# Fitting a nanobody to an acidic surface on a GCN5-related N-acetyltransferase

This site on the GCN5-related N-acetyltransferase from Gloeocapsa sp. PCC 7428 mixes two kinds of chemistry. Leucines, a tryptophan and an isoleucine offer nonpolar surface, but they lie among glutamates, aspartates and serines. A binder has to cover the greasy groups while leaving the polar ones either in water or paired with a hydrogen-bonding partner. All structures and binding effects described here were computed, and none was measured.

Target sequence: MRSQPCMETRRLHENDLELLASAIWLLIPEEDRSDNIASDAYLKQALTDKNCYFILSEIDSTLIGYLSAFRFPAVETTSFQVYLCDIVVDKNFRRKGIGTRMIEELKRCA

Starting nanobody (VHH, 113 residues): QVQLVESGGGLVQPGRSLRLSCAASGYTVSSGVSAWYRQAPGKQRELVASILSSGKTYYADSVKGRFTISRDNGKNTVYLQMNSLKPEDTAVYYCNVDAGQYWGQGTQVTVSS

Computed backbone of the complex, before any changes:
């Protein structure tokens, strides 16, 4: 009997820029992304912005899920809100709770 | 000045193998991400494989188990071993280093009977 694969879901940080660059091209459908490859400077700026959240899921070094979000103030209610910019799960891994795990990680970080 | 020289493309029958090479000068391939992209006629460019500075590798679903990206730091060269080639692998293959900053000229791979 084979046990379930080990899944890792975490927020990306500045030293993950290479991984983020690969994840965009491997996980985002071509119709939903730029044909340009993002520069190191752009990705570093995005990853060092405290209000920007990039969360990635992988199983045994296979990228299976990506989430991006932005945290902003809602001054009219004296609160902060999180806008979910994108959430993608590899079609071969859907309905296995991966989207939920990434959202839970976002809630933990934000 | 950074230069990338791709080689190893060609016309092969389905099921055969090819090995692409990307020799770099003016840039140390182990210092950043290196990748192979491909573009078939009428399609957008897609990432085939990447190798991070750490040595971790990632692959597109369509090539997993068939293609292997590797790096020889002593020769400052990135490779793509392509096994069990299929007609849908037909494309121009591009070497890319430093997260998109430097590109090779492309090498044609054609898989046809």
């Amino acid at each position: 009997m084979r046990s379930q694969p080990c899944m890792e879901t975490r927020r990306l940080h500045e030293n993950d820029l290479e991984l983020l660059a690969s994840a965009i091209w491997l996980l985002i459908p071509e119709e939903d992304r730029s044909d340009n490859i993002a520069s190191d400077a752009y990705l570093k700026q995005a990853l060092t912005d405290k209000n920007c959240y990039f969360i990635l899921s992988e199983i045994d070094s296979t990228l299976i899920g990506y989430l991006s979000a932005f945290r902003f103030p809602a001054v009219e209610t004296t609160s902060f809100q999180v806008y979910l910019c994108d959430i993608v799960v590899d079609k071969n891994f859907r309905r296995k709770g991966i989207g939920t795990r990434m959202i839970e990680e976002l809630k933990r970080c934000a | 000045q950074v230069q990338l020289v791709e080689s190893g493309g060609g016309l092969v029958q389905p099921g055969r193998s090819l090995r692409l090479s990307c020799a770099a000068s003016g840039y140390t391939v182990s210092s950043g991400v290196s990748a192979w992209y491909r573009q078939a006629p009428g399609k957008q460019r897609e990432l085939v494989a990447s190798i991070l500075s750490s040595g971790k590798t990632y692959y597109a679903d369509s090539v997993k188990g068939r293609f292997t990206i590797s790096r020889d730091n002593g020769k400052n060269t990135v490779y793509l071993q392509m096994n069990s080639l299929k007609p849908e692998d037909t494309a121009v293959y591009y070497c890319n280093v430093d997260a998109g900053q430097y590109w090779g000229q492309g090498t044609q791979v054609t898989v046809s009977s």

Residues are numbered sequentially along each chain, with no antibody numbering scheme.

In the starting model, the nanobody's framework residues Tyr37, Leu47 and Trp103 together covered target Trp25, Leu26 and Ile37. From CDR1, Val33 rested against target Glu18. CDR2 ran along target Glu18, Leu19 and Ser22 on a helix, then reached across to target Glu58, Ser61 and Leu63. CDR3 lay near target Asp40. Each mutant was made from, and compared with, the best design up to that point, called the working design.

## CDR2 and CDR3 across the site

The T57S+N96E change was predicted to hurt binding severely. Binder Thr57 in CDR2 had only grazed target Ser61, and binder Asn96 in CDR3 had been just as lightly in touch with target Ile37. The mutant could not be placed on the target with confidence, which such marginal contacts do not explain. An extra carboxylate may have been unwelcome near an acidic surface, but neither mutation was tried alone. The starting sequence remained the working design.

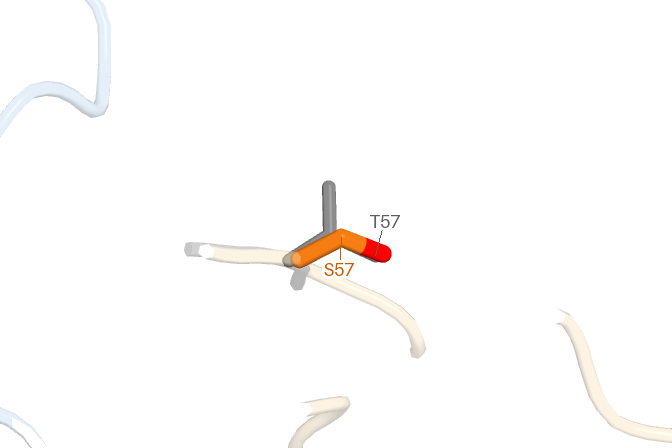
Close-up of T57S, with the old side chain gray and the new one orange; target residues, blue in the close-ups, are too distant to be drawn here. Throughout, dashed lines are the polar contacts of just the one model drawn; the description keeps to bonds found in a majority of the models.

Y58L+A99N appeared to improve predicted binding to the target, and this mutant became the working design. In CDR2, Tyr58 had lain against target Leu19, Ser61 and Leu63 and hydrogen-bonded to target Glu58. Leucine gave up that bond and settled against target Leu26 and Leu63, a wholly nonpolar arrangement. In CDR3, Ala99 had only brushed target Ile37, Ala38 and Asp40, whereas asparagine, whose amide is a good donor for a carboxylate, formed a hydrogen bond to Asp40. Both mutations made chemical sense, and the gain could not be assigned to either alone.

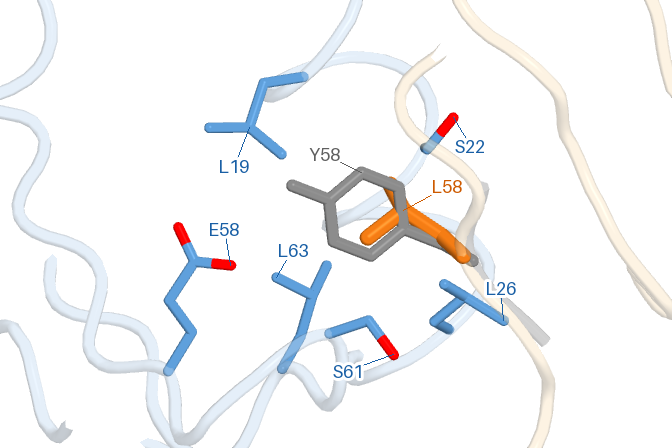
Y58L among target Leu19, Leu26, Glu58, Ser61 and Leu63.

Once L52Y+T57N was introduced, the nanobody became a far weaker binder in the prediction, and the pair was dropped. Binder Leu52 had nestled against target Glu18 and Leu19, while binder Thr57 had scarcely met target Ser61. No reliable complex emerged. A rigid aromatic ring may have been too bulky for the leucine's place against the helix, though the asparagine could also have contributed.

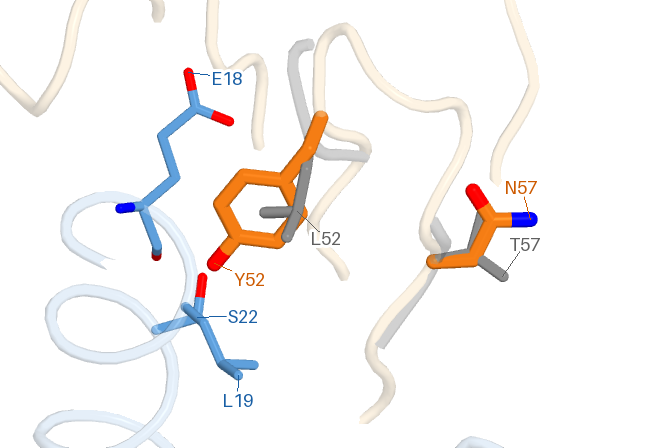
L52Y+T57N laid onto the earlier design's pose, with target Glu18, Leu19 and Ser22.

Following K56Y, the modelled complex was less stable. Lys56 in CDR2 had formed a salt bridge with target Glu58. Tyrosine still hydrogen-bonded to that glutamate and added packing against target Ser61, but it carried no charge. The ion pair was apparently worth more than the neutral bond and the added surface, and lysine was kept.

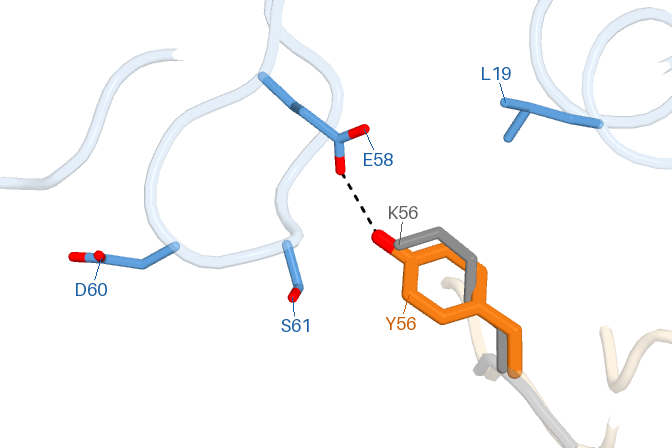
K56Y beside target Leu19, Glu58, Asp60 and Ser61.

The L58A change hurt computed binding badly. Binder Leu58 had reached target Leu26 and Leu63, and with alanine there the nanobody had no dependable placement. A lone methyl group probably could not span the gap to these leucines, leaving their nonpolar surface uncovered.

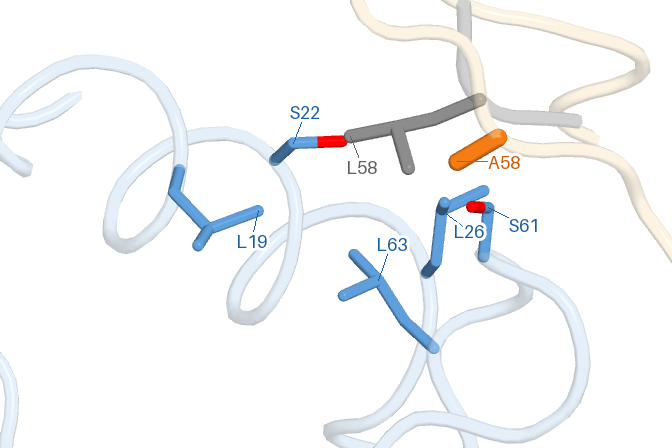
L58A with target Leu19, Ser22, Leu26, Ser61 and Leu63.

N99H appeared to impair binding in the model. Binder Asn99 had hydrogen-bonded to target Asp40, and histidine both bonded to and packed against the same residue. The contacts therefore do not account for the loss. The larger, stiffer ring may have fitted less comfortably than the amide, which stayed in the working design.

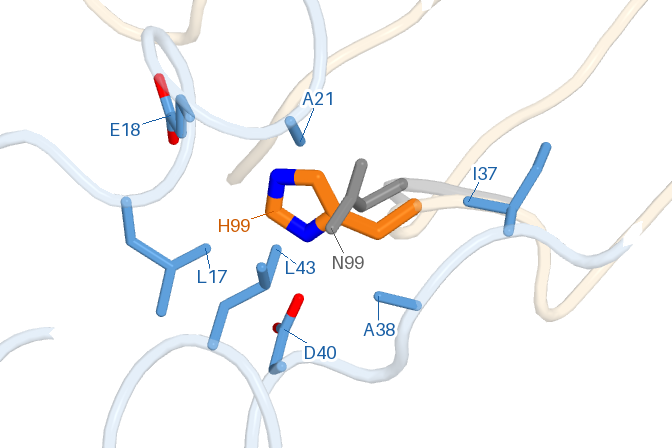
N99H near target Leu17, Ile37, Ala38 and Asp40.

## Binder Ser53 and target Glu18

With S53G introduced, the nanobody was predicted to become a much weaker binder. Ser53 in CDR2 had held target Glu18 through hydrogen bonds from both its backbone and its side chain. The glycine mutant gave no trustworthy pose. Glycine removes the hydroxyl and makes the backbone more flexible, so it may have undermined both parts of that grip.

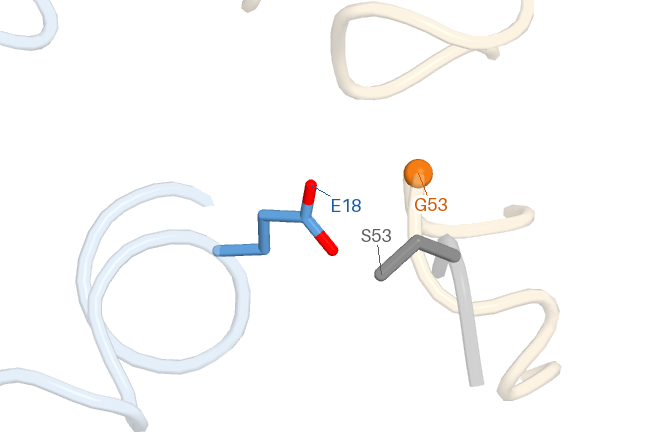
S53G opposite target Glu18.

Following S53I, the computed complex was far less stable, and its geometry was again uncertain. Isoleucine put a branched hydrocarbon where the binder's hydroxyl had met the carboxylate of target Glu18. Taken with the glycine result, this suggested that the position needed a small hydrogen-bond donor, and that simply occupying the space was no substitute. Binder Ser53 was retained.

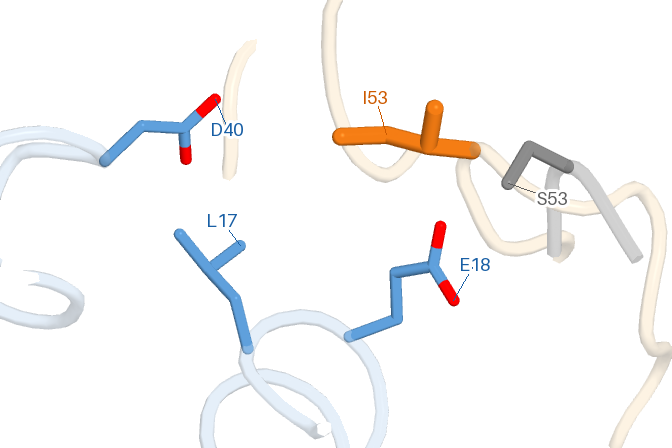
S53I with target Leu17, Glu18 and Asp40.

## Along the target helix and its neighbouring strands

The L58T+G100Y change was predicted to hurt binding greatly. Binder Leu58 had covered target Leu26 and Leu63, and Gly100 in CDR3 had made only glancing contact with target Ile37. The mutant found no convincing position on the target. Threonine is shorter and more polar than leucine, so the loss was consistent with L58A, but replacing glycine with tyrosine could also have crowded or reshaped CDR3.

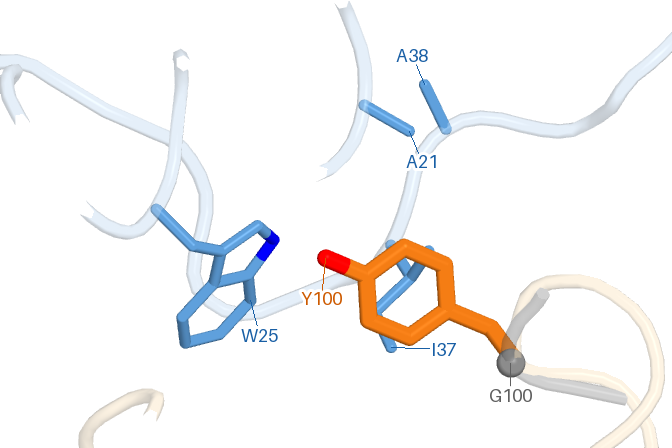
G100Y laid onto the earlier design's pose, near target Ala21, Trp25, Ile37 and Ala38.

S50Q appeared to impair predicted binding sharply. Ser50 in CDR2 had hydrogen-bonded to target Ser22, and glutamine did so too. Elsewhere, binder Leu47 lost its packing against that serine, binder Asn99 gained packing against target Asp40, and binder Asp98 no longer sat close to that like charge. These scattered shifts suggested that the longer side chain had nudged the whole nanobody out of position. Keeping a hydrogen bond was not enough to preserve the fit around it.

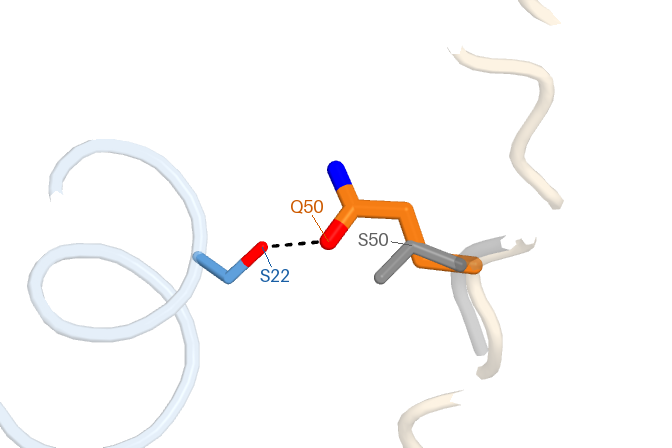
S50Q facing target Ser22.

Once S50Y+K56S was introduced, the nanobody became a far weaker binder by computation. The mutations replaced the binder's small donor to target Ser22 with a large ring and removed its salt bridge to target Glu58. No clear binding mode remained. The single mutants at these positions made both crowding and lost charge plausible, but their shares could not be separated.

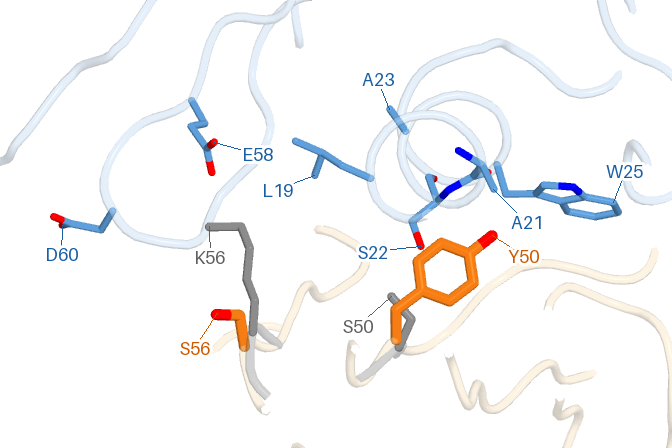
S50Y+K56S laid onto the earlier design's pose, with target residues including Ser22, Trp25 and Glu58.

Following L52N+K56S, the complex was predicted to be much less stable. Binder Leu52 had supplied nonpolar cover for target Glu18 and Leu19, and binder Lys56 had paired with target Glu58. The new contacts could not be read with confidence. Asparagine offers little hydrophobic surface and serine offers no charge, so either could have loosened CDR2. The working design still carried only Y58L+A99N.

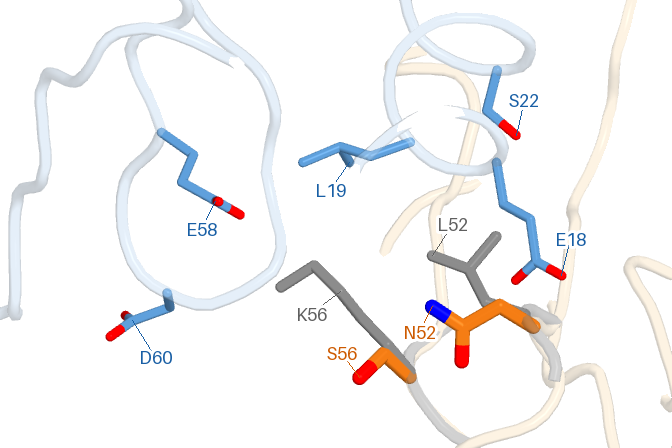
L52N+K56S laid onto the earlier design's pose, beside target Glu18, Leu19, Ser22 and Glu58.

## CDR1 and the edge of CDR2

The V33L change helped predicted binding and was carried into the working design. Val33 in CDR1 had packed against target Glu18, and leucine kept the same partner. Although glutamate ends in a charge, its methylene groups can support nonpolar packing. Leucine's extra reach may have given a closer fit there, though no new partner appeared to explain the gain.

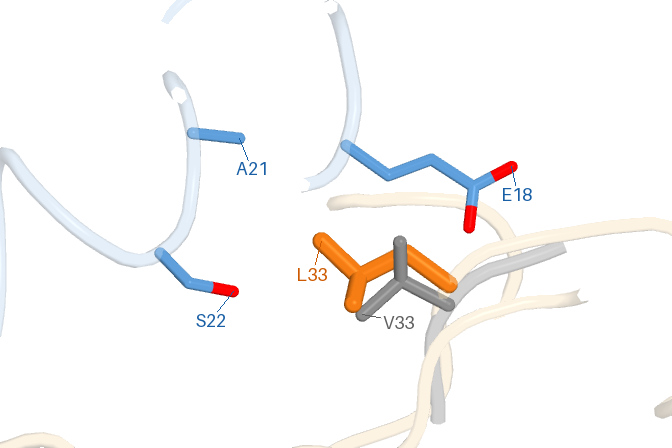
V33L next to target Glu18, Ala21 and Ser22.

Y59R appeared to impair modelled binding heavily and was discarded. Tyr59 in CDR2 had only skimmed target Leu26, yet the arginine mutant could not be positioned reliably. So faint a contact does not explain the result, and the tyrosine may instead have supported the nanobody's own structure. Adding positive charge was evidently no guarantee of a better prediction against this acidic site.

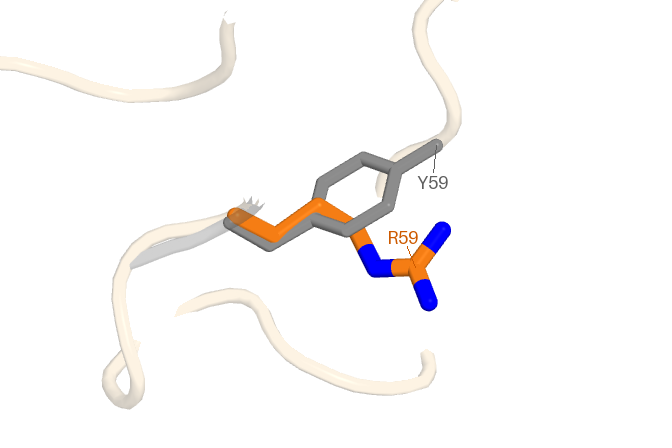
Y59R laid onto the earlier design's pose, with no target residue near enough to be drawn.

## CDR3 at target Asp40 and the nonpolar face of CDR2

With N99W in place, the nanobody was expected to be a much weaker binder. In the working design as now modelled, Asn99 hydrogen-bonded to the backbone of target Ala38 as well as to target Asp40. Tryptophan left no well-defined complex. Its indole can donate a hydrogen bond, but it was probably too large to sit where the amide had, in line with the milder loss seen for histidine.

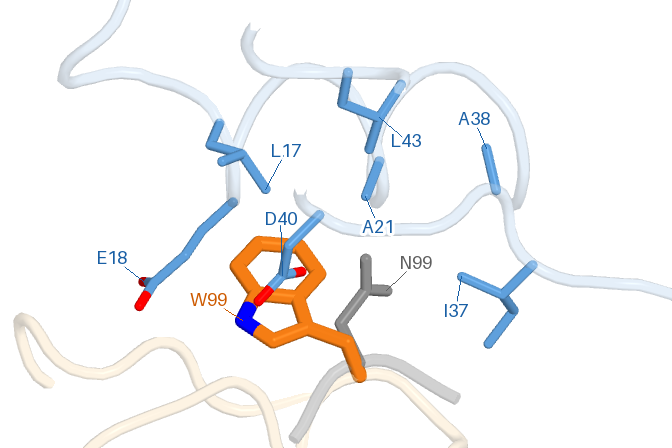
N99W among target Leu17, Ile37, Ala38, Asp40 and Leu43.

Following L52E+D98Y, the modelled complex was far less stable, with no credible pose to inspect. Glutamate brought a negative charge to where binder Leu52 had lain against target Glu18 and Leu19, which would be expected to cause repulsion. In CDR3, tyrosine removed the charge of Asp98 from beside target Asp40, a possible benefit, but also added bulk. Every mutant that replaced Leu52 fared very poorly, although each carried another mutation as well.

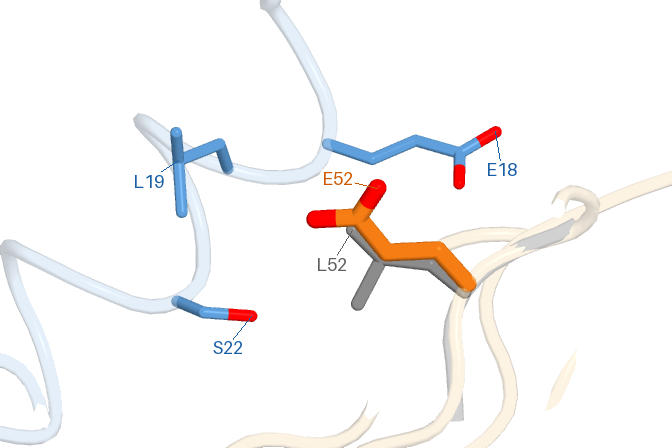
L52E with target Glu18, Leu19 and Ser22.

The G32S+L58Y change was roughly neutral for predicted binding and was not adopted. In CDR1, Ser32 touched target Glu18 as faintly as glycine had. The restored binder Tyr58 gave up target Leu26, kept target Leu63, and regained its packing against target Leu19 and Ser61 and its hydrogen bond to target Glu58. Unless the serine masked a difference, leucine and tyrosine served about equally well. This hinted, without isolating it, that the earlier gain from Y58L+A99N owed more to the asparagine.

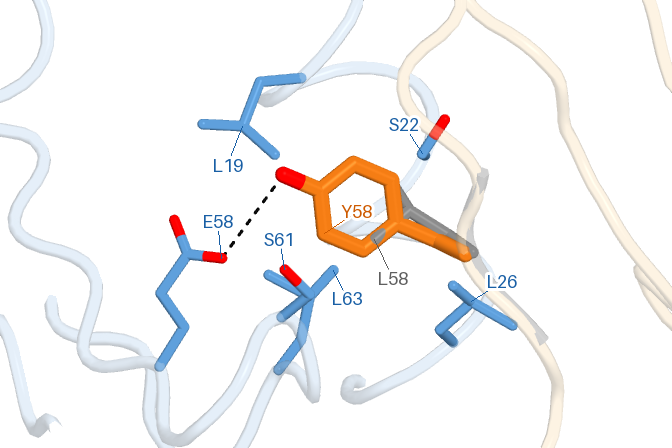
L58Y surrounded by target Leu19, Leu26, Glu58, Ser61 and Leu63.

N99L appeared to impair computed binding, so asparagine stayed. Binder Leu99 packed against target Leu17 and Asp40, but the hydrogen bonds to target Asp40 and the Ala38 backbone were gone. Because leucine and asparagine are similar in size and shape, the loss pointed to the value of a polar group beside the carboxylate.

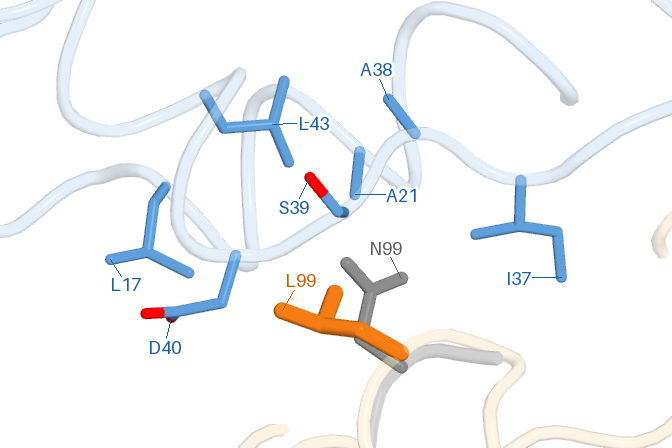
N99L near target Leu17, Ala38, Ser39 and Asp40.

## The interface as a whole

The best design carried V33L+Y58L+A99N. It was predicted to bind far better than the starting nanobody, and its interface was modelled with confidence.

Final sequence: QVQLVESGGGLVQPGRSLRLSCAASGYTVSSGLSAWYRQAPGKQRELVASILSSGKTLYADSVKGRFTISRDNGKNTVYLQMNSLKPEDTAVYYCNVDNGQYWGQGTQVTVSS

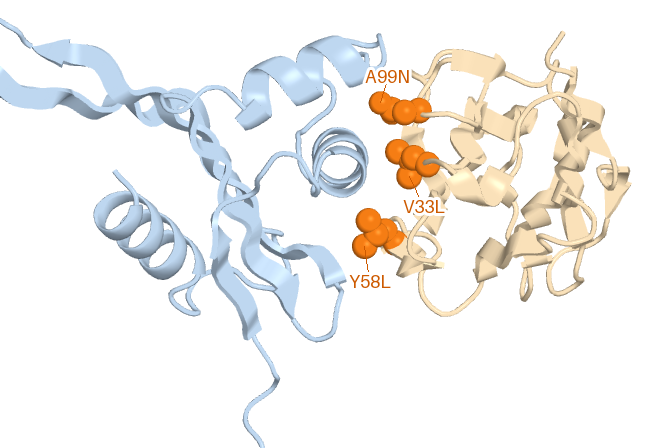
The whole final complex, with the target pale blue, the binder pale orange and the side chains that differ from the start shown as orange spheres.

The predictions favored a nonpolar core flanked by closely fitted polar contacts. Binder Tyr37, Leu47 and Trp103 covered target Trp25, Leu26 and Ile37 in both the starting and final models, though they were never varied. Around target Glu18, the favored binder residues were Leu33 and Leu52 for packing and Ser53 as a small donor. Binder position 58 needed enough nonpolar bulk to reach target Leu63, which either leucine or tyrosine seemed to supply. The other favored pairings were binder Ser50 with target Ser22, the positive charge of binder Lys56 with target Glu58, and the compact amide of binder Asn99 with target Ala38 and Asp40.

On the binder, the predictions argued against enlarging Ser50, removing the hydroxyl of Ser53, neutralizing Lys56, shortening Leu58, replacing Tyr59 with arginine, or putting a ring or a pure hydrocarbon at position 99. Paired mutations also counselled caution about replacing Leu52 or adding carboxylates near this already acidic surface.